# Nanobody design against an antitoxin toxin-binding domain

The target is an antitoxin Xre/MbcA/ParS-like toxin-binding domain-containing protein. Its site is mostly helical and mixes hydrophobic side chains with charged ones.

Target sequence: MSMQDMYLSAFKQEHWDTFVELFDEWYATLPTEWKEEARLRGIPEDIGRVLLCEMKDSALKWIEKKVPALGDQSPASYLETEEGTNALRAAILRMPR

Starting nanobody: EVQLVESGGRLVRTGGSLRLSCAASGFTVRNAGMGWFRQAPGKEREVVAAIRWGSGNTWHADFVKGRFTISRDNAKNTVYLQMNSLKPEDTAVYYCAAIARVDEDTDRFEKYWGQGTQVTVSS

The two are predicted to dock like this:
Amino acid sequence: MSMQDMYLSAFKQEHWDTFVELFDEWYATLPTEWKEEARLRGIPEDIGRVLLCEMKDSALKWIEKKVPALGDQSPASYLETEEGTNALRAAILRMPR
Amino acid sequence: EVQLVESGGRLVRTGGSLRLSCAASGFTVRNAGMGWFRQAPGKEREVVAAIRWGSGNTWHADFVKGRFTISRDNAKNTVYLQMNSLKPEDTAVYYCAAIARVDEDTDRFEKYWGQGTQVTVSS
């Protein structure tokens, strides 16, 4: 069972959705340029909201880095599939940075 | 019961300094994302500065960079906003906010707000 499979099995949409909403006011004040760059990189809007709020522009570099908590895979590689994207959502909820 | 209590807001002159405090109870500030927001009359609430749980990494909005500094004292369970070189444009009600895990057994989080403290910067 892959690291992605482990995160996917823990994923609950309700927990993710309520978590994302907590960042609404914070996200509204971030530079438009960061939001546009995340969109151009193909980062889903909800994931981008959380990452930009927590990591600021460093999120754009982190998305490409191999991450031990992701099984030494990059967040970008998780985003290649719908299942991987949900796995990444679960990982974001559970792991410290 | 979670509570956030801001203090320290008052009238100061342009160019002056002020330190705001946010005393937290009902959760540990080290384990929460903490931030300062402000709302001026007729404007939307905006984030001023934030401190990430665990690591303590800080972020400051561009309009306050070099002038304001967020910090955390884990022993006192308190977050601060040091405000220097104050301008009339900084006049607002300042709010402390926290995003914290509700229950260690679930992935549920909630956001908490203090009641706010008024900062007024005179010309």

Numbering runs sequentially along each chain and follows no antibody scheme. At the start, the binder's CDR3 lies against target H15, F19, L22, F23, E25, L93 and R94, while CDR2 and the framework meet target W26, T29 and K56. Each candidate mutates the parent, the best binder so far, and is compared with it. All structures here are models, so read every effect on binding as a prediction.

1. R108L leaves predicted affinity about the same, and the parent stays. Arginine and leucine at this CDR3 position both rest against target H15, which suggests that the contact does not need a positive charge.

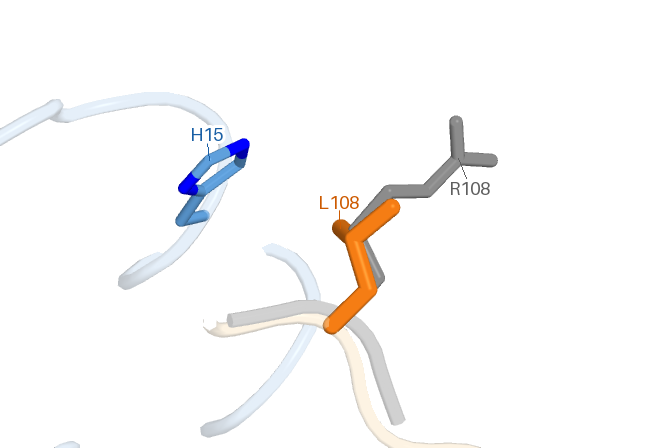
R108L beside target H15, with the old side chain in gray, the new one in orange and the target in blue. Only one of the repeated predictions is pictured each time, with dashes for its possible hydrogen bonds; a bond that most other predictions lack is treated as absent in the text.

2. F109W is favored by the calculation and is carried forward. In CDR3, phenylalanine packs against target F19 and L93. Tryptophan keeps the F19 contact and hydrogen-bonds to the L93 backbone, so the gain may come from an aromatic ring that also carries an NH donor. Binder W53 also picks up a contact with target M95.

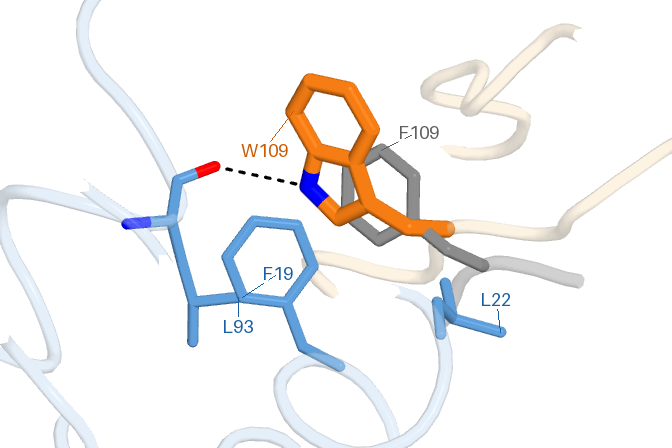
F109W with target F19, L22 and L93.

3. With T106S, predicted affinity is lower. The backbone of this CDR3 threonine hydrogen-bonds to target H15, whereas serine makes no lasting contact. Since both have the same backbone atoms, threonine's branched side chain may help hold the loop in shape.

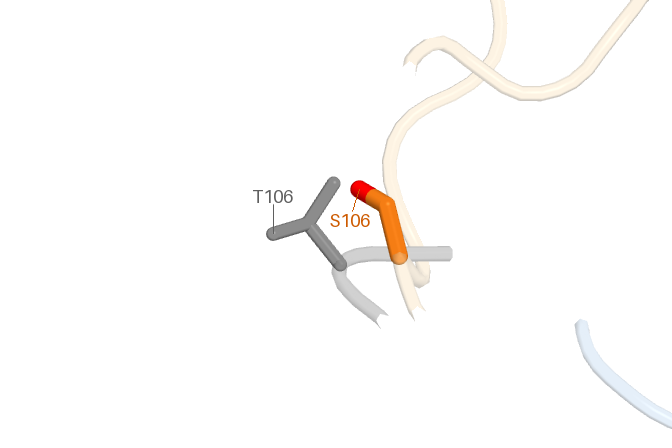
T106S, with no target residue near enough to draw.

4. W109M is computed to be strongly unfavorable. The parent's tryptophan engages target F19 and the L93 backbone, but the candidate cannot be placed reliably on the target. Methionine has neither a ring nor a side-chain donor, so hydrophobicity alone seems insufficient here.

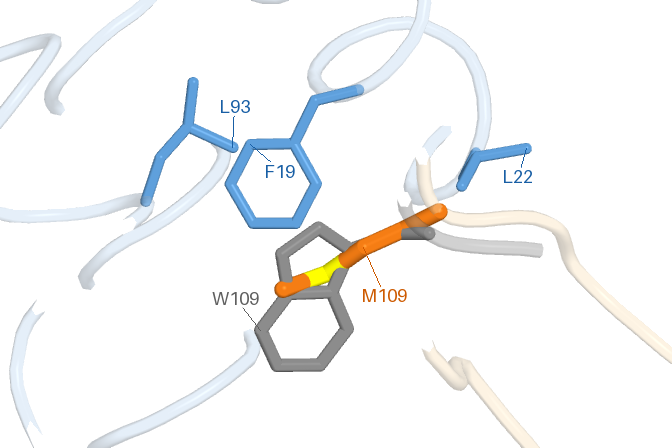
W109M with target F19, L22 and L93.

5. M34W is disfavored by the calculation. This CDR1 methionine only grazes target W26, and tryptophan finds no stable contact, while binder W53 loses target M95 and P96. The position usually faces the nanobody's core, where a bulky ring could disturb neighboring loops.

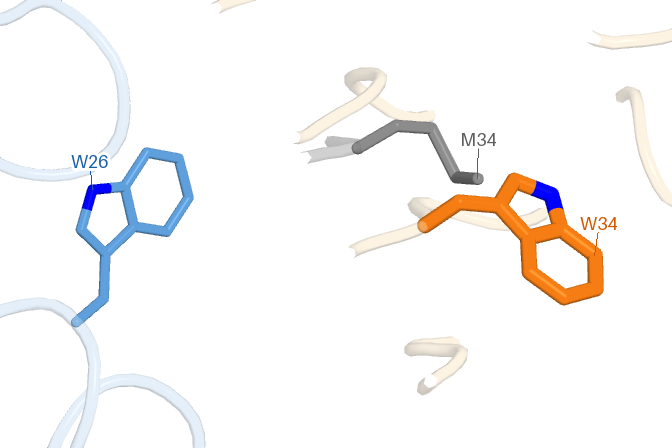
M34W near target W26.

6. For R52M/N57I, predicted affinity is higher, and the candidate becomes the parent. In CDR2, arginine lies against target E54 and M55, while methionine meets target W26 and E54. Isoleucine reaches target M55 and K56, where asparagine has no steady partner. The binder also shifts, bringing framework F37 against target E25 and framework R45 into a salt bridge with it. Added nonpolar packing plausibly helps, but neither mutation can be credited alone.

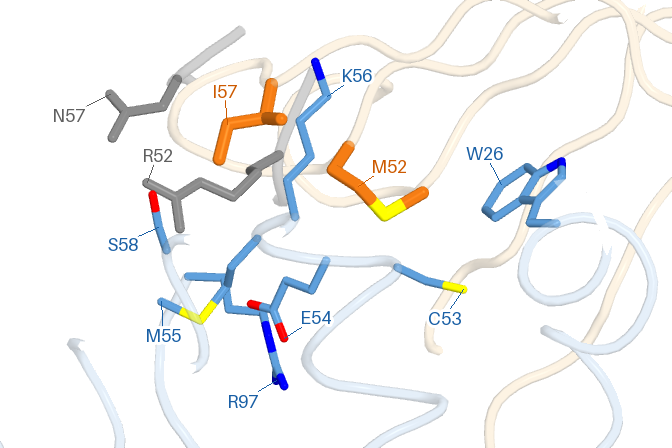
R52M/N57I with target W26, C53, E54, M55, K56, S58 and R97.

7. R101D/K111F is strongly disfavored by the calculation. In the parent's CDR3, R101 hydrogen-bonds to the backbone of target L93 and M95, and K111 bonds to the target L22 backbone and forms a salt bridge with target E25. The candidate has no dependable binding geometry. Neither replacement can donate those hydrogen bonds, a likely cause, though their shares cannot be separated.

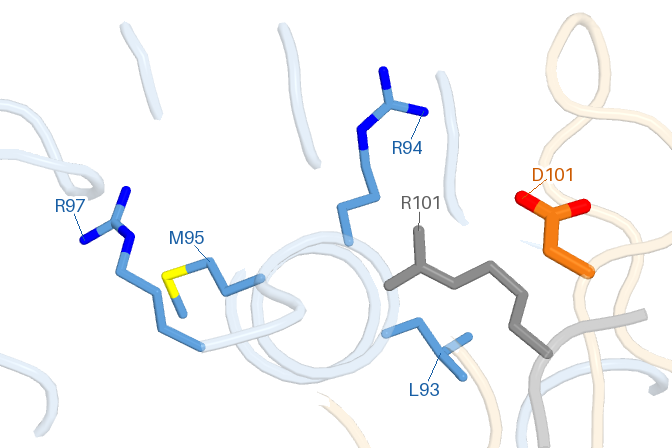
R101D with target L93, R94, M95 and R97.

8. Predicted affinity is much lower for T58Y/R101F. In CDR2, position 58 keeps its backbone hydrogen bond to target K56 with either side chain. Phenylalanine at 101 gives up arginine's bonds to target L93 and M95 and finds no steady contact, and binder D107 leaves target L93. The contacts point toward R101F, but it is not tested alone.

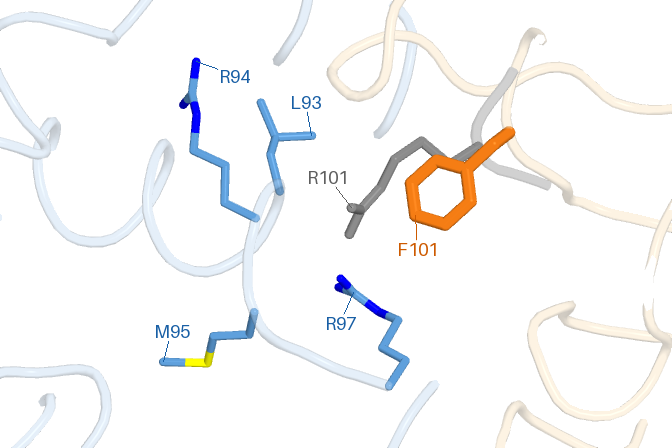
R101F with target L93, R94, M95 and R97.

9. G33A is computed to be favorable and joins the parent. Glycine in CDR1 scarcely reaches target W26, whereas alanine packs against it. The added methyl group probably fills a small gap beside the ring and may also stiffen the backbone.

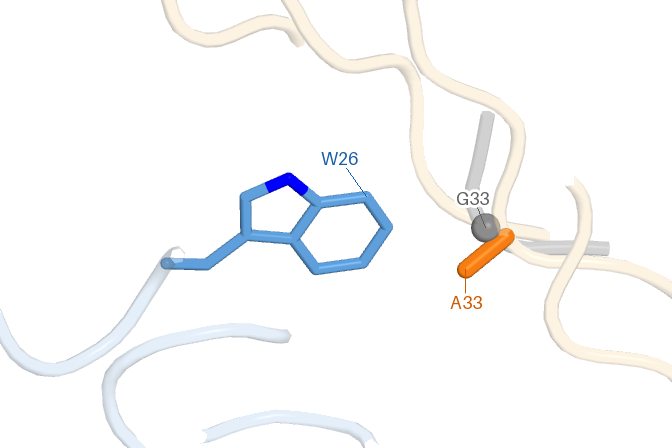
G33A beside target W26.

10. With R108D, predicted affinity is far lower. Aspartate replaces arginine's packing on target H15 with a hydrogen bond, while binder T106 loses its backbone bond to the same histidine. Because leucine is tolerated here, losing the positive charge is an unlikely explanation. A short, acidic side chain beside binder D107 may instead rearrange the loop.

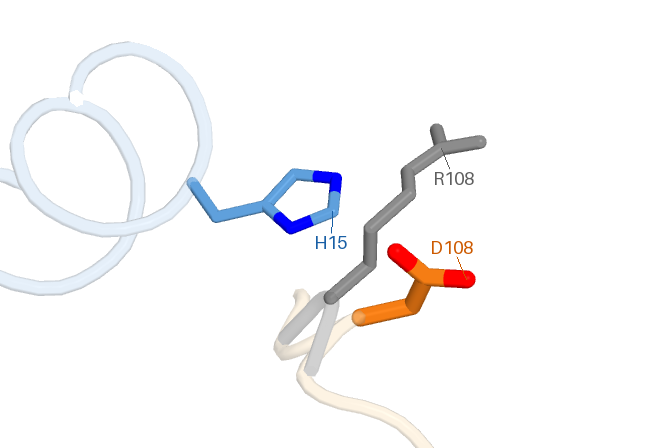
R108D beside target H15.

11. R101W/W109E is computed to be highly unfavorable. In the parent, R101 bonds to the target L93 backbone and W109 sits against target F19, but the candidate yields no trustworthy pose. A carboxylate is presumably a poor partner for F19, and a rigid indole a poor substitute for flexible arginine. Either or both may be responsible.

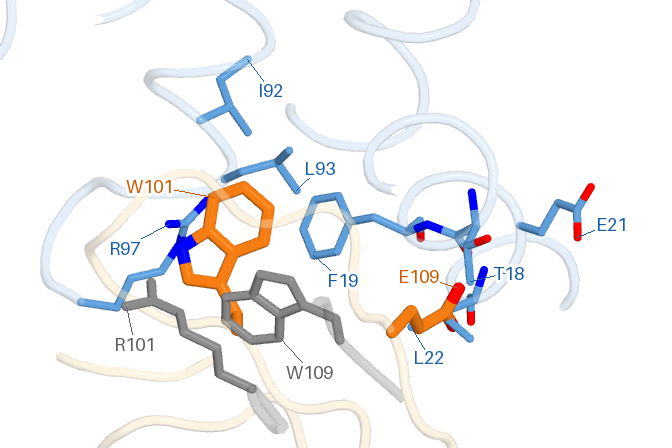
R101W/W109E laid onto the parent's pose, with target T18, F19, E21, L22, I92, L93 and R97.

12. W53L is neutral in the calculation, so the parent keeps tryptophan. This CDR2 residue touches target F19, F23, E54 and R97 and hydrogen-bonds to E54. Leucine retains only the packing against E54 and R97. The contacts do not explain why the loss costs so little.

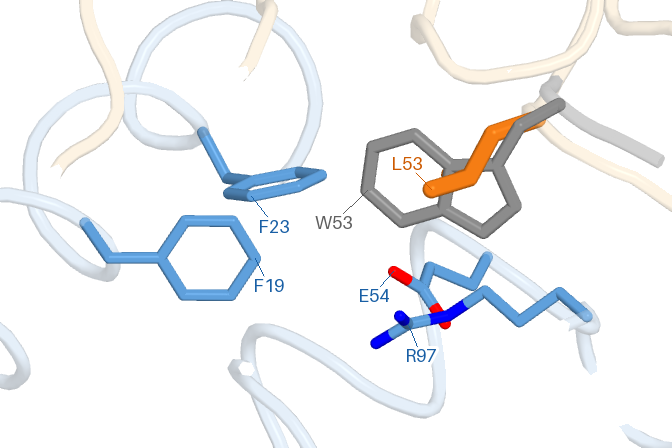
W53L with target F19, F23, E54 and R97.

13. The calculation favors A50M/E110K, and both mutations are kept. Position 50 in CDR2 packs against target W26 before and after, and position 110 in CDR3 only brushes target L22 either way. Binder T106 loses its bond to target H15. Methionine may cover W26 more fully, and lysine may suit the target's net negative charge, but the contacts do not settle the cause.

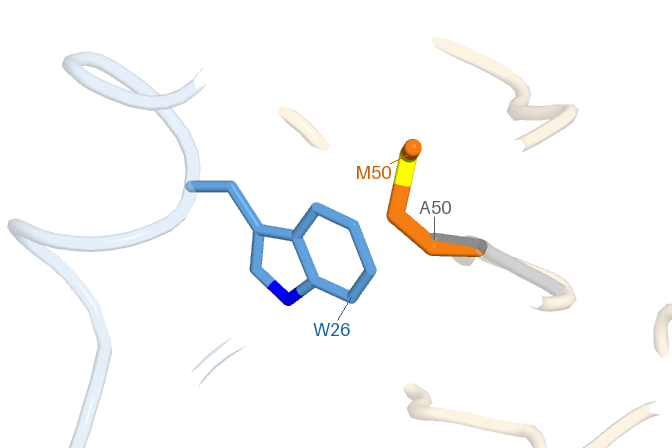
A50M beside target W26.

14. I99N is computed to be unfavorable. Isoleucine in CDR3 nestles against target L22 and F23. Asparagine still touches L22 and adds a hydrogen bond to its backbone, but loses F23. The new bond apparently does not repay the lost hydrophobic packing.

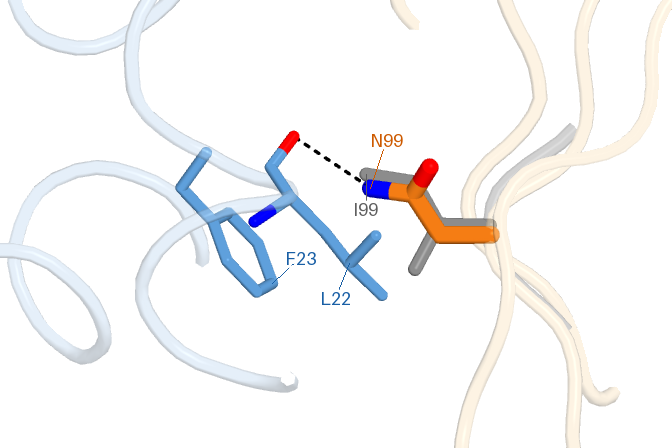
I99N with target L22 and F23.

15. Predicted affinity is lower with R101D/D107Y. Aspartate at 101 loses the bond to the target L93 backbone and has no lasting partner. Tyrosine at 107 stays against target L93 and R94 but gives up the packing and hydrogen bond at target H15. Both CDR3 mutations remove a polar contact, and either could account for the decline.

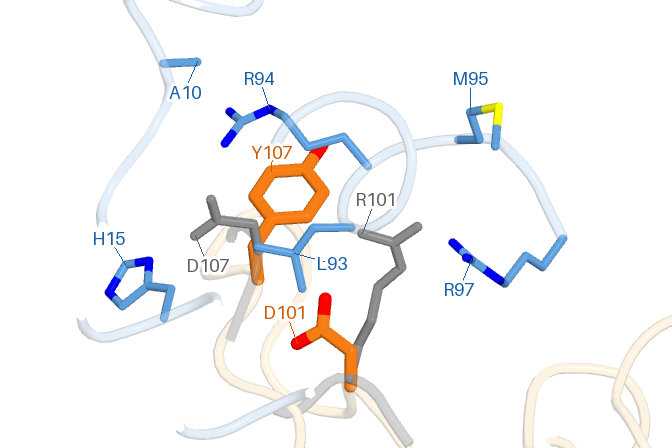
R101D/D107Y with target A10, H15, L93, R94, M95 and R97.

16. W59Q leaves predicted affinity essentially unchanged and is not kept. Tryptophan in CDR2 lies on target W26 and T29, while glutamine lies on target K56. Binder V47 and M52 gain contacts with target E25 and C53, respectively, which may compensate.

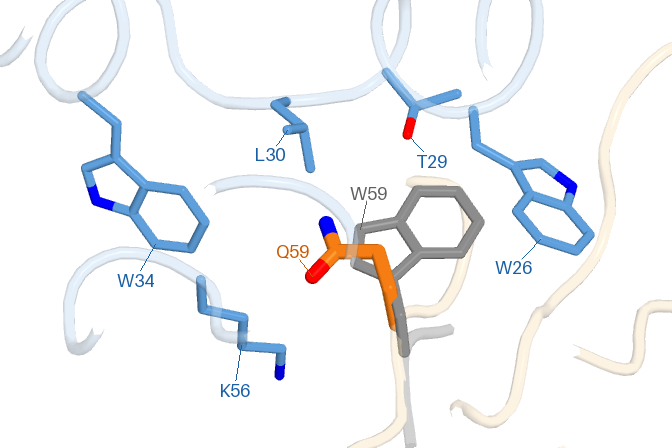
W59Q with target W26, T29, L30, W34 and K56.

17. I99F/D107L is heavily disfavored by the calculation. Phenylalanine keeps target L22 but loses F23, and leucine keeps target R94 but loses H15 and L93. Binder K111 also loses its bond to the target L22 backbone. A poorly fitting ring and a missing hydrogen-bond acceptor may together unseat CDR3.

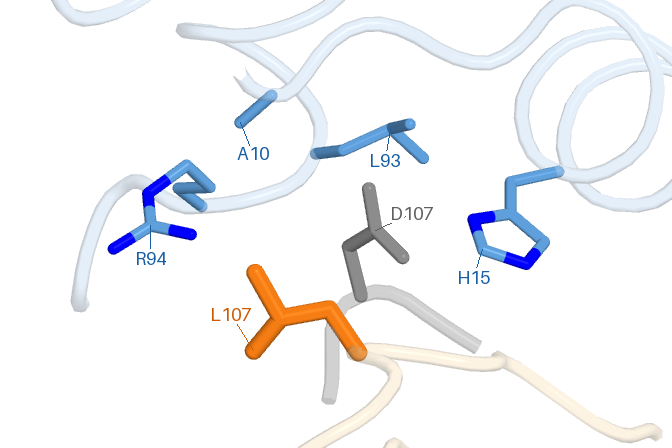
D107L with target A10, H15, L93 and R94.

The best design is candidate 13, which carries G33A/A50M/R52M/N57I/F109W/E110K. Its predicted affinity is much higher than that of the start, and its interface is modeled with confidence.

Final nanobody: EVQLVESGGRLVRTGGSLRLSCAASGFTVRNAAMGWFRQAPGKEREVVAMIMWGSGITWHADFVKGRFTISRDNAKNTVYLQMNSLKPEDTAVYYCAAIARVDEDTDRWKKYWGQGTQVTVSS

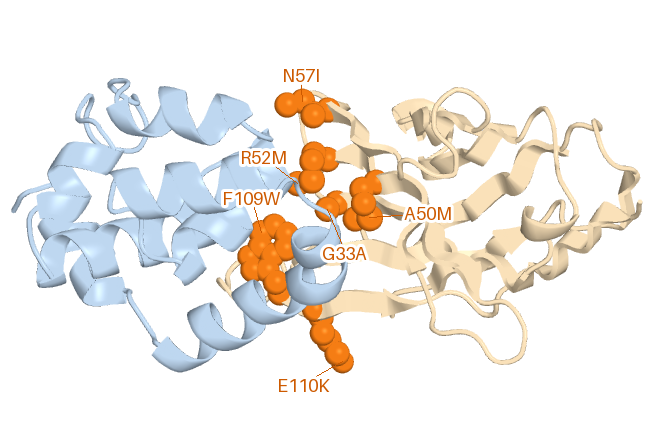
The final complex, with the target in pale blue, the binder in pale orange and side chains that differ from the start as orange spheres.

Against this target, the predictions favor nonpolar side chains fitted to the helical face. Binder A33, M50 and M52 gather around target W26, and binder I57 lies along target K56, though only A33 is tested alone. In CDR3, the preferred choices are isoleucine at 99, against target L22 and F23, and tryptophan at 109, against target F19 and the L93 backbone.

Around this packing, the predictions favor keeping the binder's polar contacts: R101 donating to the target L93 backbone, D107 bonding to target H15, and K111 reaching target L22 and E25. The evidence for these comes from paired mutations. The binder tolerates leucine at 53 or 108 and glutamine at 59. The substitutions to avoid, by prediction, are tryptophan at 34, asparagine at 99, serine at 106, aspartate at 108 and those that remove the aromatic ring at 109.